The target is a Roadblock/LAMTOR2 domain-containing protein from Desulfuromonas: MAKVSDFTKKLTALPGVGGYLLSQQGGNILAHNLQDPSYYRQWMEELLQQGAKANSTLGQHQEFRGVSLAVNDERMLLLFPVRQYSLLVVQEVQVGNEQLFQDISALIQDTVDNNN

The starting binder is an antibody Fv: VH: QVQLVQSGAEVKKPGASVKVSCKASGYTFTSSAIHWVRQAPGQGLEWMGTIFPGVDQTNYAQKFQGRVSMTRDTSTSTVYMELSSLRYEDTAVYYCARTEAYSLRNPRGNSYRALDYWGQGTLVTVSS VL: QSVLTQPASVSGSPGQSITISCTGTSSDVRYGYYISWYQQHPGKAPKLMIYEVSKRPSGVSSRFSGSKSGNTASLTISGLQAEDEADYYCFSYLSQANQVFGGGTKLTVL

In silico complex, binder last:
Amino acid sequence: MAKVSDFTKKLTALPGVGGYLLSQQGGNILAHNLQDPSYYRQWMEELLQQGAKANSTLGQHQEFRGVSLAVNDERMLLLFPVRQYSLLVVQEVQVGNEQLFQDISALIQDTVDNNN
Amino acid sequence: QVQLVQSGAEVKKPGASVKVSCKASGYTFTSSAIHWVRQAPGQGLEWMGTIFPGVDQTNYAQKFQGRVSMTRDTSTSTVYMELSSLRYEDTAVYYCARTEAYSLRNPRGNSYRALDYWGQGTLVTVSS
Amino acid sequence: QSVLTQPASVSGSPGQSITISCTGTSSDVRYGYYISWYQQHPGKAPKLMIYEVSKRPSGVSSRFSGSKSGNTASLTISGLQAEDEADYYCFSYLSQANQVFGGGTKLTVL
Repeated sequence: MAKVSDFTKKLTALPGVGGYLLSQQGGNILAHNLQDPSYYRQWMEELLQQGAKANSTLGQHQEFRGVSLAVNDERMLLLFPVRQYSLLVVQEVQVGNEQLFQDISALIQDTVDNNN
Repeated sequence: QVQLVQSGAEVKKPGASVKVSCKASGYTFTSSAIHWVRQAPGQGLEWMGTIFPGVDQTNYAQKFQGRVSMTRDTSTSTVYMELSSLRYEDTAVYYCARTEAYSLRNPRGNSYRALDYWGQGTLVTVSS
Repeated sequence: QSVLTQPASVSGSPGQSITISCTGTSSDVRYGYYISWYQQHPGKAPKLMIYEVSKRPSGVSSRFSGSKSGNTASLTISGLQAEDEADYYCFSYLSQANQVFGGGTKLTVL
């Protein structure tokens, strides 16, 4: 794992990123800014697993990139698989939902490509 | 009641290092970040960096990269800031200050990304 | 490069309203910056007066208000009192690694 801090610096520079949690799937929490990160880790992994399963059922060749959940009119939860890691982002309403999802997906892809 | 209590004043020579402590009480230590901010005599406030004690995560201002180290001891609820290779220009009052971690449950009562409680300050004097 | 510019000084008479500006360069209307304001009396630690542009912490007088238009945030003090004479700083969170204070404004109450 080359640079967790480089990833989180780039992540938090994206418009609309509020809270976040980066963890190893089934393992340690690596970085966050949340009050109770352990509360979120278990169910975020479960949601990612169910999203990937649903995506596979709908289209065998579609790439699963993540899940977005509307929490209320002000916030969205965005969840992303990152190889063996899981990323939760709380999106603030200052930006469009699709734009931030695409920006984070691009950052993840760039990070994955550079760590091969 | 939230309190940040800092170690006492220090006098150091150029080239030395100084380590300032900040003991936190009155809140859950690992659910907030601690910033370090300095103020040279007659000058403004300057952000140095942040430590998030819950995961020992640090972020430093570019100006201080390579000279500053922030650490914590969760058993005593204390953060430390060490500044090395001291220069005369490092003479300042050094403050620790708290930022609440992000809260999904109570975002309106949460002052995240602001410095809501401050230590009393620690004067560090660099003189030969 | 993010720089927050404040006037070096402002002054007003008791009972008047005054406004202190804080102008930044790192804004996009989609990318809001979190602005907070701090009051510092001589020899004392700073005190948080306004956070998230316009929110007041518990215990801060309603005479203090904050606003933002474009890349400029403003702190307004109404009903100016002698005790308001202090230095005032704006602070902006841009990212975990990029947080910055303005240069500060000395408020004199005449």

The site spans a helix bearing K9, T12 and A13, strand residues including G18, Y20, R75 and V90, and loops containing N33 to D36 and E92. CDR-H3 lies across L34, Q35 and V90, CDR-H2 meets H32 and N33, and the light chain reaches the helix and E92. Binder residues are always marked VH or VL, unmarked residues are the target's, and numbering runs sequentially along each chain.

All structures and changes in binding described here are computed, and none has been measured. Each variant is built on the best design so far, the incumbent, and compared with it.

What happens with VH N59->F?

Result: it is strongly disfavored by the calculation. The CDR-H2 asparagine only grazes K9, and with phenylalanine the complex cannot be modelled reliably. So light a contact does not explain the loss, though a large nonpolar ring may fit poorly beside the helix.

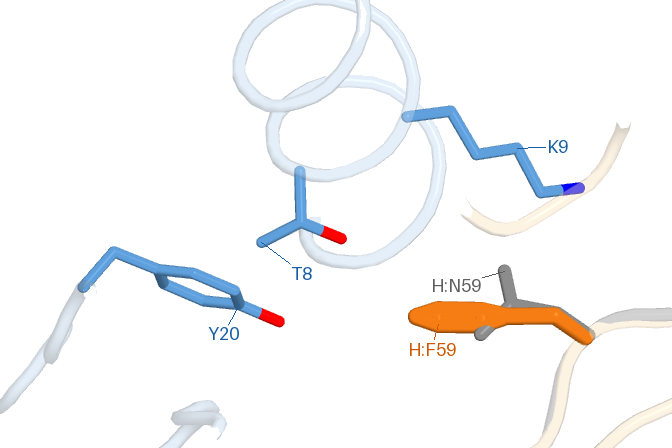
VH N59->F, overlaid on the incumbent's pose near T8, K9 and Y20, with the old side chain gray, the new one orange and target residues blue. In every panel, a dashed line is a polar contact in that particular model; the discussion ignores those that don't recur across predictions.

How does VL Y34->R fare?

Result: the calculation has no real preference, so the incumbent stays. The CDR-L1 tyrosine hydrogen-bonds to E92. Arginine forms a salt bridge there and also reaches the V17 backbone. VH R108 gains a salt bridge with E74, while VH R113 loses its bond to the G18 backbone. Either side chain seems able to satisfy E92, and the added charge pairs bring no net predicted benefit.

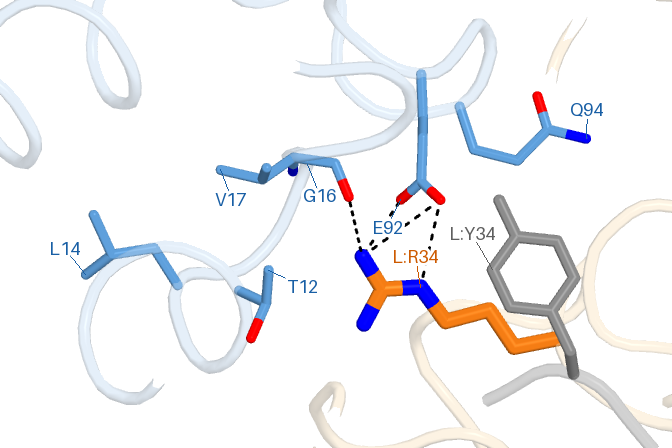
VL Y34->R with V17 and E92.

What about VH Q57->F / VL R30->W?

Result: the pair is heavily disfavored. VH Q57 in CDR-H2 hydrogen-bonds to Y20, while VL R30 in CDR-L1 just brushes P15. The variant has no dependable binding pose. Phenylalanine cannot make the glutamine's hydrogen bond, a plausible cost, but the bulky tryptophan may contribute too.

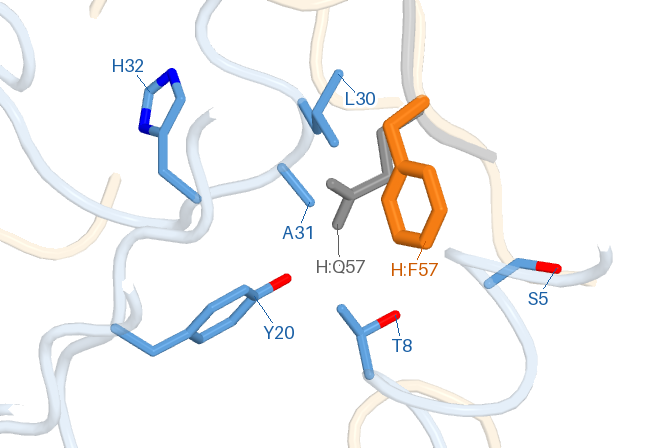
VH Q57->F, overlaid on the incumbent's pose near Y20, A31 and H32.

What follows from VH Y112->N / VL Y34->N?

Result: the calculation strongly disfavors it. VH Y112 in CDR-H3 has no steady contact with the target, whereas VL Y34 bonds to E92. With both replaced, the antibody's placement becomes uncertain. Asparagine may be too short to reach E92, or VH Y112 may support its own loop.

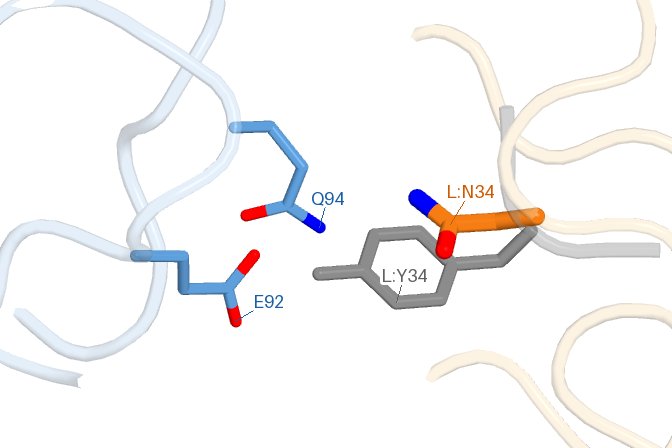
VL Y34->N, overlaid on the incumbent's pose near E92 and Q94.

How does VH S31->T / VL Y34->G compare?

Result: it too is disfavored by a wide margin, and no trustworthy pose emerges. Threonine adds a methyl group where the CDR-H1 serine rests against Q35, and glycine removes the side chain that bonds to E92. The glycine is the more drastic change and the likelier cause, although neither is tested alone.

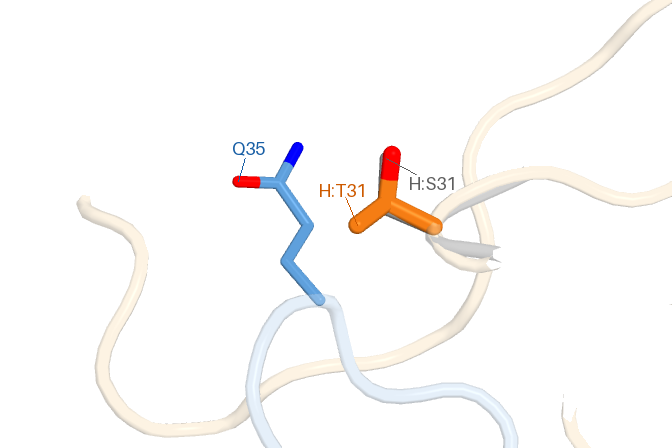
VH S31->T, overlaid on the incumbent's pose beside Q35.

What does VH F52->Y / VL Y93->L do?

Result: this variant is sharply disfavored. VH F52 in CDR-H2 lies against N33, and VL Y93 in CDR-L3 makes only glancing contact with T12. The model cannot place the variant with confidence. The added hydroxyl could be hard to accommodate, or the lost light-chain ring could matter to the antibody's own structure.

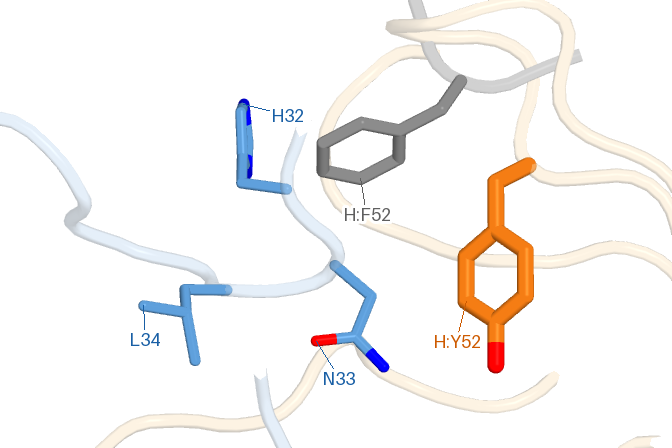
VH F52->Y with H32, N33 and L34.

What comes of VH S31->Y / VH A33->F?

Result: the pair is favored by the calculation and becomes the incumbent. In CDR-H1, the tyrosine keeps the serine's contact with Q35 and extends to D36. The phenylalanine meets N33, where alanine had no steady contact.

The pose shifts as well. VH Q57 settles against Y20, VH L104 gains a backbone hydrogen bond to Y40, and VH Y102 trades G18 and G19 for R75. The larger rings plausibly fill spare room along the N33 to D36 loop, but their contributions are not separated.

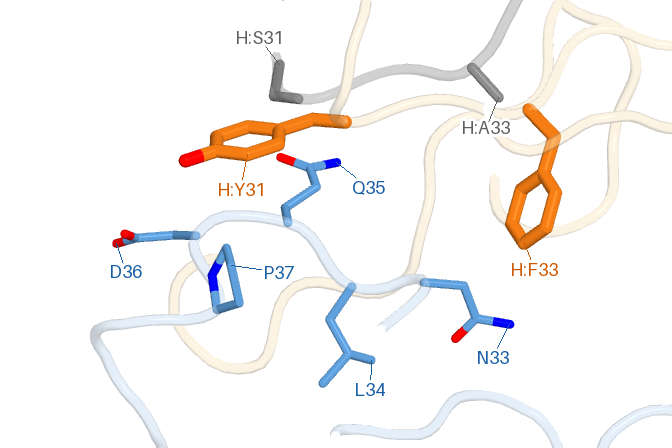
VH S31->Y / VH A33->F with N33, Q35 and D36.

What is the effect of VH R105->K?

Result: the calculation favors lysine, which is carried forward. The CDR-H3 arginine forms a salt bridge with D36 and leans on Y39. Lysine keeps the Y39 contact but bonds to D36 through its backbone instead.

Nearby, VH S103 gains a hydrogen bond to D36, VH Y31 leaves that residue, and VH L104 picks up L34 while losing V71 and its bond to Y40. The slimmer side chain may let the loop seat better around D36, outweighing the lost salt bridge.

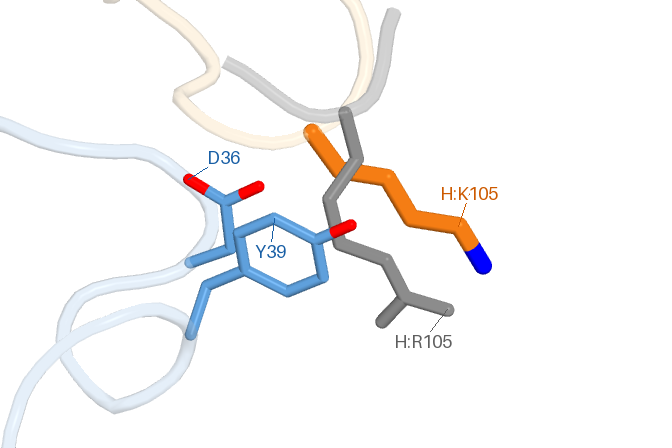
VH R105->K with D36 and Y39.

And VH P107->Y?

Result: it is strongly disfavored. The CDR-H3 proline sits against R75, and tyrosine leaves the complex without a reliable pose. The ring may be too bulky for this spot, or may change the path of the loop.

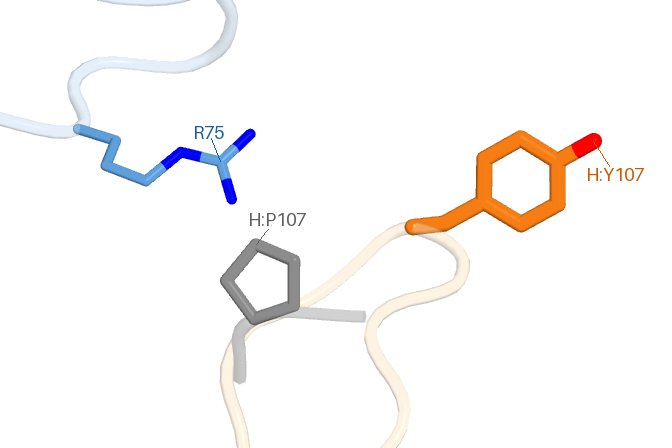
VH P107->Y, overlaid on the incumbent's pose beside R75.

Where does VL Y33->N / VL L94->G lead?

Result: the calculation disfavors it heavily. VL Y33 in CDR-L1 rests on Q94, and VL L94 in CDR-L3 skims P15 and G16. In the variant's shifted pose, the asparagine bonds to the T12 backbone and the glycine sits loosely near K9.

VH Y102 gains contacts with G18, G19 and N33, but VH V55 leaves H32 and VH Q57 loses its bonds to T12 and Y20. Shrinking these light-chain residues apparently lets the antibody move at the expense of CDR-H2.

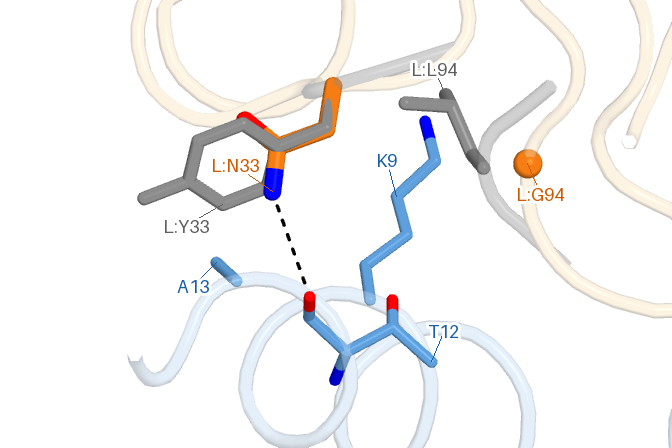
VL Y33->N / VL L94->G with K9, T12 and A13, the incumbent overlaid on the variant's pose.

How is VH F52->K / VL Y34->M received?

Result: it is disfavored by a large margin, with no dependable structure for the complex. Lysine puts a charge where phenylalanine lies against H32 and N33, and methionine cannot reproduce the tyrosine's hydrogen bond to E92. Either could account for the loss.

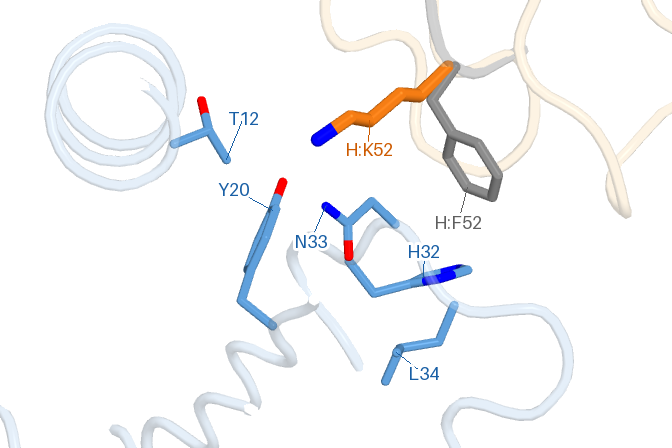
VH F52->K, overlaid on the incumbent's pose near H32, N33 and L34.

What happens with VH Y31->S / VH Y102->L / VH P107->I / VH A114->G?

Result: the combination is favored and takes over as incumbent. The restored serine touches Q35, as the tyrosine did. In CDR-H3, VH L102 retains the V90 contact and the backbone pairing with Q35, and exchanges L34 for G18 and E92. Where proline met only R75, VH I107 also reaches V71 and V90 and bonds to R75 through its backbone. VH position 114 has no steady target contact before or after.

VH R108 also engages V71, while VH R113 lets go of G18. Leucine and isoleucine plausibly suit the nonpolar patch around V71 and V90, though no single mutation can take the credit.

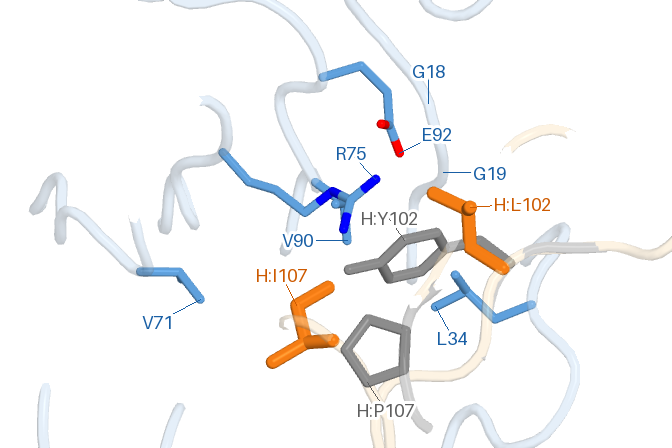
VH Y102->L / VH P107->I with G18, V71, R75, V90 and E92.

What does VH G54->D change?

Result: it is neither favored nor disfavored by the calculation, and is not kept. The CDR-H2 glycine has no steady contact, while aspartate touches and hydrogen-bonds to H32. The cost of taking a carboxylate out of water may cancel the new bond.

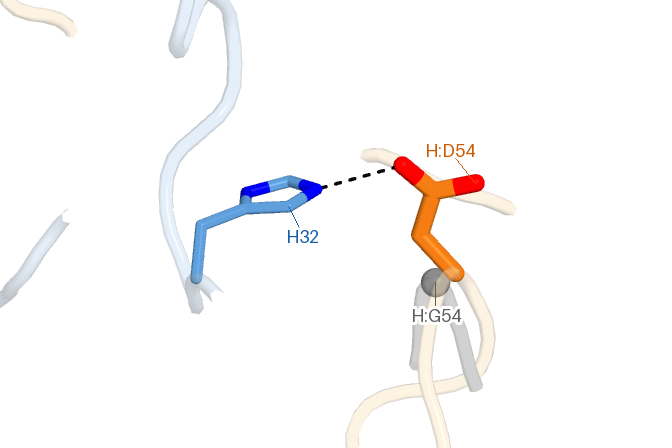
VH G54->D with H32.

How does VH K105->V fare?

Result: valine is strongly disfavored. Lysine lies along Y39 and bonds to D36 through its backbone, and without it the pose becomes unreliable. Arginine and lysine are both long and positive, so a short, branched side chain may lack the reach for Y39, the charge to complement D36, or the right backbone shape.

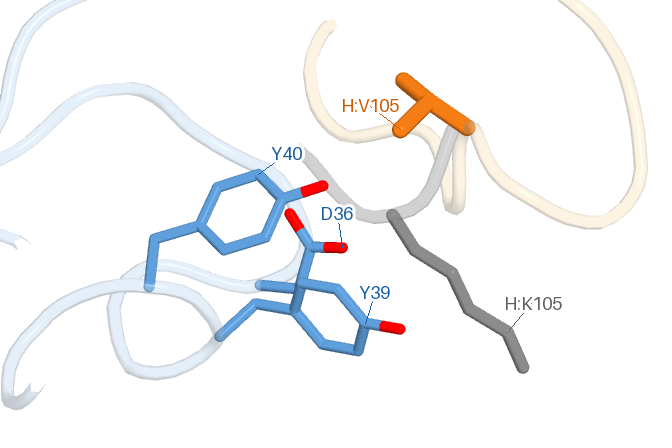
VH K105->V, overlaid on the incumbent's pose near D36, Y39 and Y40.

What about VH F33->K / VH L104->H / VH I107->Y / VL S95->N?

Result: the calculation strongly disfavors the set and cannot place it reliably. VH F33 covers N33, VH L104 nestles among L34, P37, Y39 and Y40, VH I107 spans V71, R75 and V90, and VL S95 bonds to the A13 backbone. Polar groups thus enter several nonpolar contacts. Tyrosine at VH 107 was already disfavored alone in an earlier incumbent, making it a suspect, though not the only one.

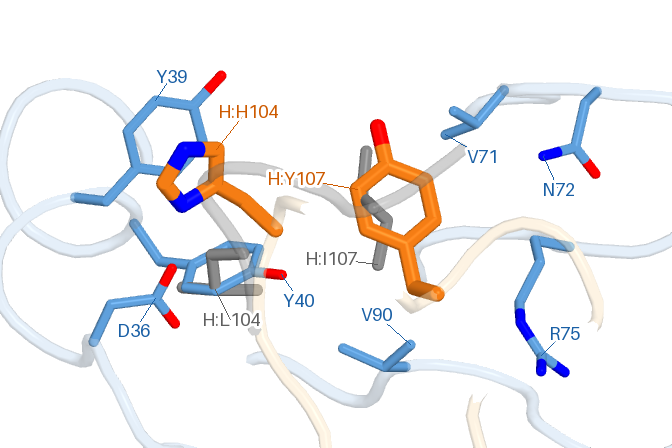
VH L104->H / VH I107->Y with Y39, Y40, V71, R75 and V90.

What comes of VH L102->F / VH L104->S / VH I107->S / VH R108->G?

Result: it is heavily disfavored. VH F102 keeps G18, E92 and the Q35 backbone pairing but loses V90. VH S104 adds a side-chain bond to D36 and keeps Y39 and Y40, but gives up L34 and P37. VH S107 and VH G108 abandon V71 and only graze N72 or E74, with the serine also losing R75 and V90. VL Y34 loses its bond to E92. The new polar contacts apparently cannot replace so much nonpolar packing.

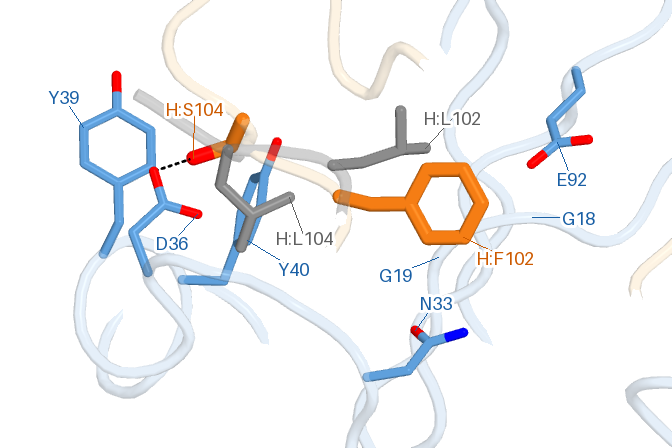
VH L102->F / VH L104->S with G18, D36, Y39, Y40 and E92.

The best design overall carries VH A33->F / VH Y102->L / VH R105->K / VH P107->I / VH A114->G. It is strongly favored over the start, with a confidently predicted interface.

Its sequence is: VH: QVQLVQSGAEVKKPGASVKVSCKASGYTFTSSFIHWVRQAPGQGLEWMGTIFPGVDQTNYAQKFQGRVSMTRDTSTSTVYMELSSLRYEDTAVYYCARTEALSLKNIRGNSYRGLDYWGQGTLVTVSS VL: QSVLTQPASVSGSPGQSITISCTGTSSDVRYGYYISWYQQHPGKAPKLMIYEVSKRPSGVSSRFSGSKSGNTASLTISGLQAEDEADYYCFSYLSQANQVFGGGTKLTVL

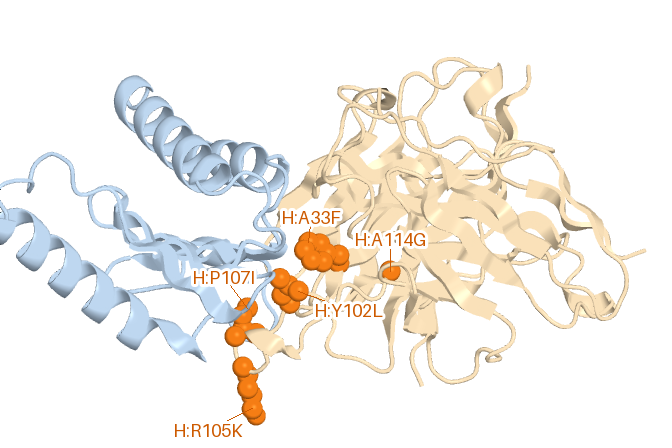
The final complex, with the target pale blue, the binder pale orange and side chains that differ from the start as orange spheres.

Against this target, the predictions favor a CDR-H3 that bonds through its backbone to Q35, D36 and R75 while laying aliphatic side chains on the nonpolar surface: VH L102 and VH I107 around V90 and V71, and VH L104 among L34, P37, Y39 and Y40. VH 105 appears to need a long, positive side chain, with lysine preferred to arginine.

Around that core, the favored design has phenylalanines at VH 33 and VH 52 against N33, a polar VH Q57 at Y20, and a hydrogen-bond donor at VL 34 long enough to reach E92, where tyrosine and arginine fare alike. Several of these preferences rest on mutations made together, so they are tentative.

The calculations argue against phenylalanine at VH 59, valine at VH 105 and tyrosine at VH 107, and against jointly shrinking VL Y33 and VL L94 or stripping down the CDR-H3 side chains. An extra hydrogen bond or salt bridge need not improve predicted binding, and is a poor trade for close nonpolar packing.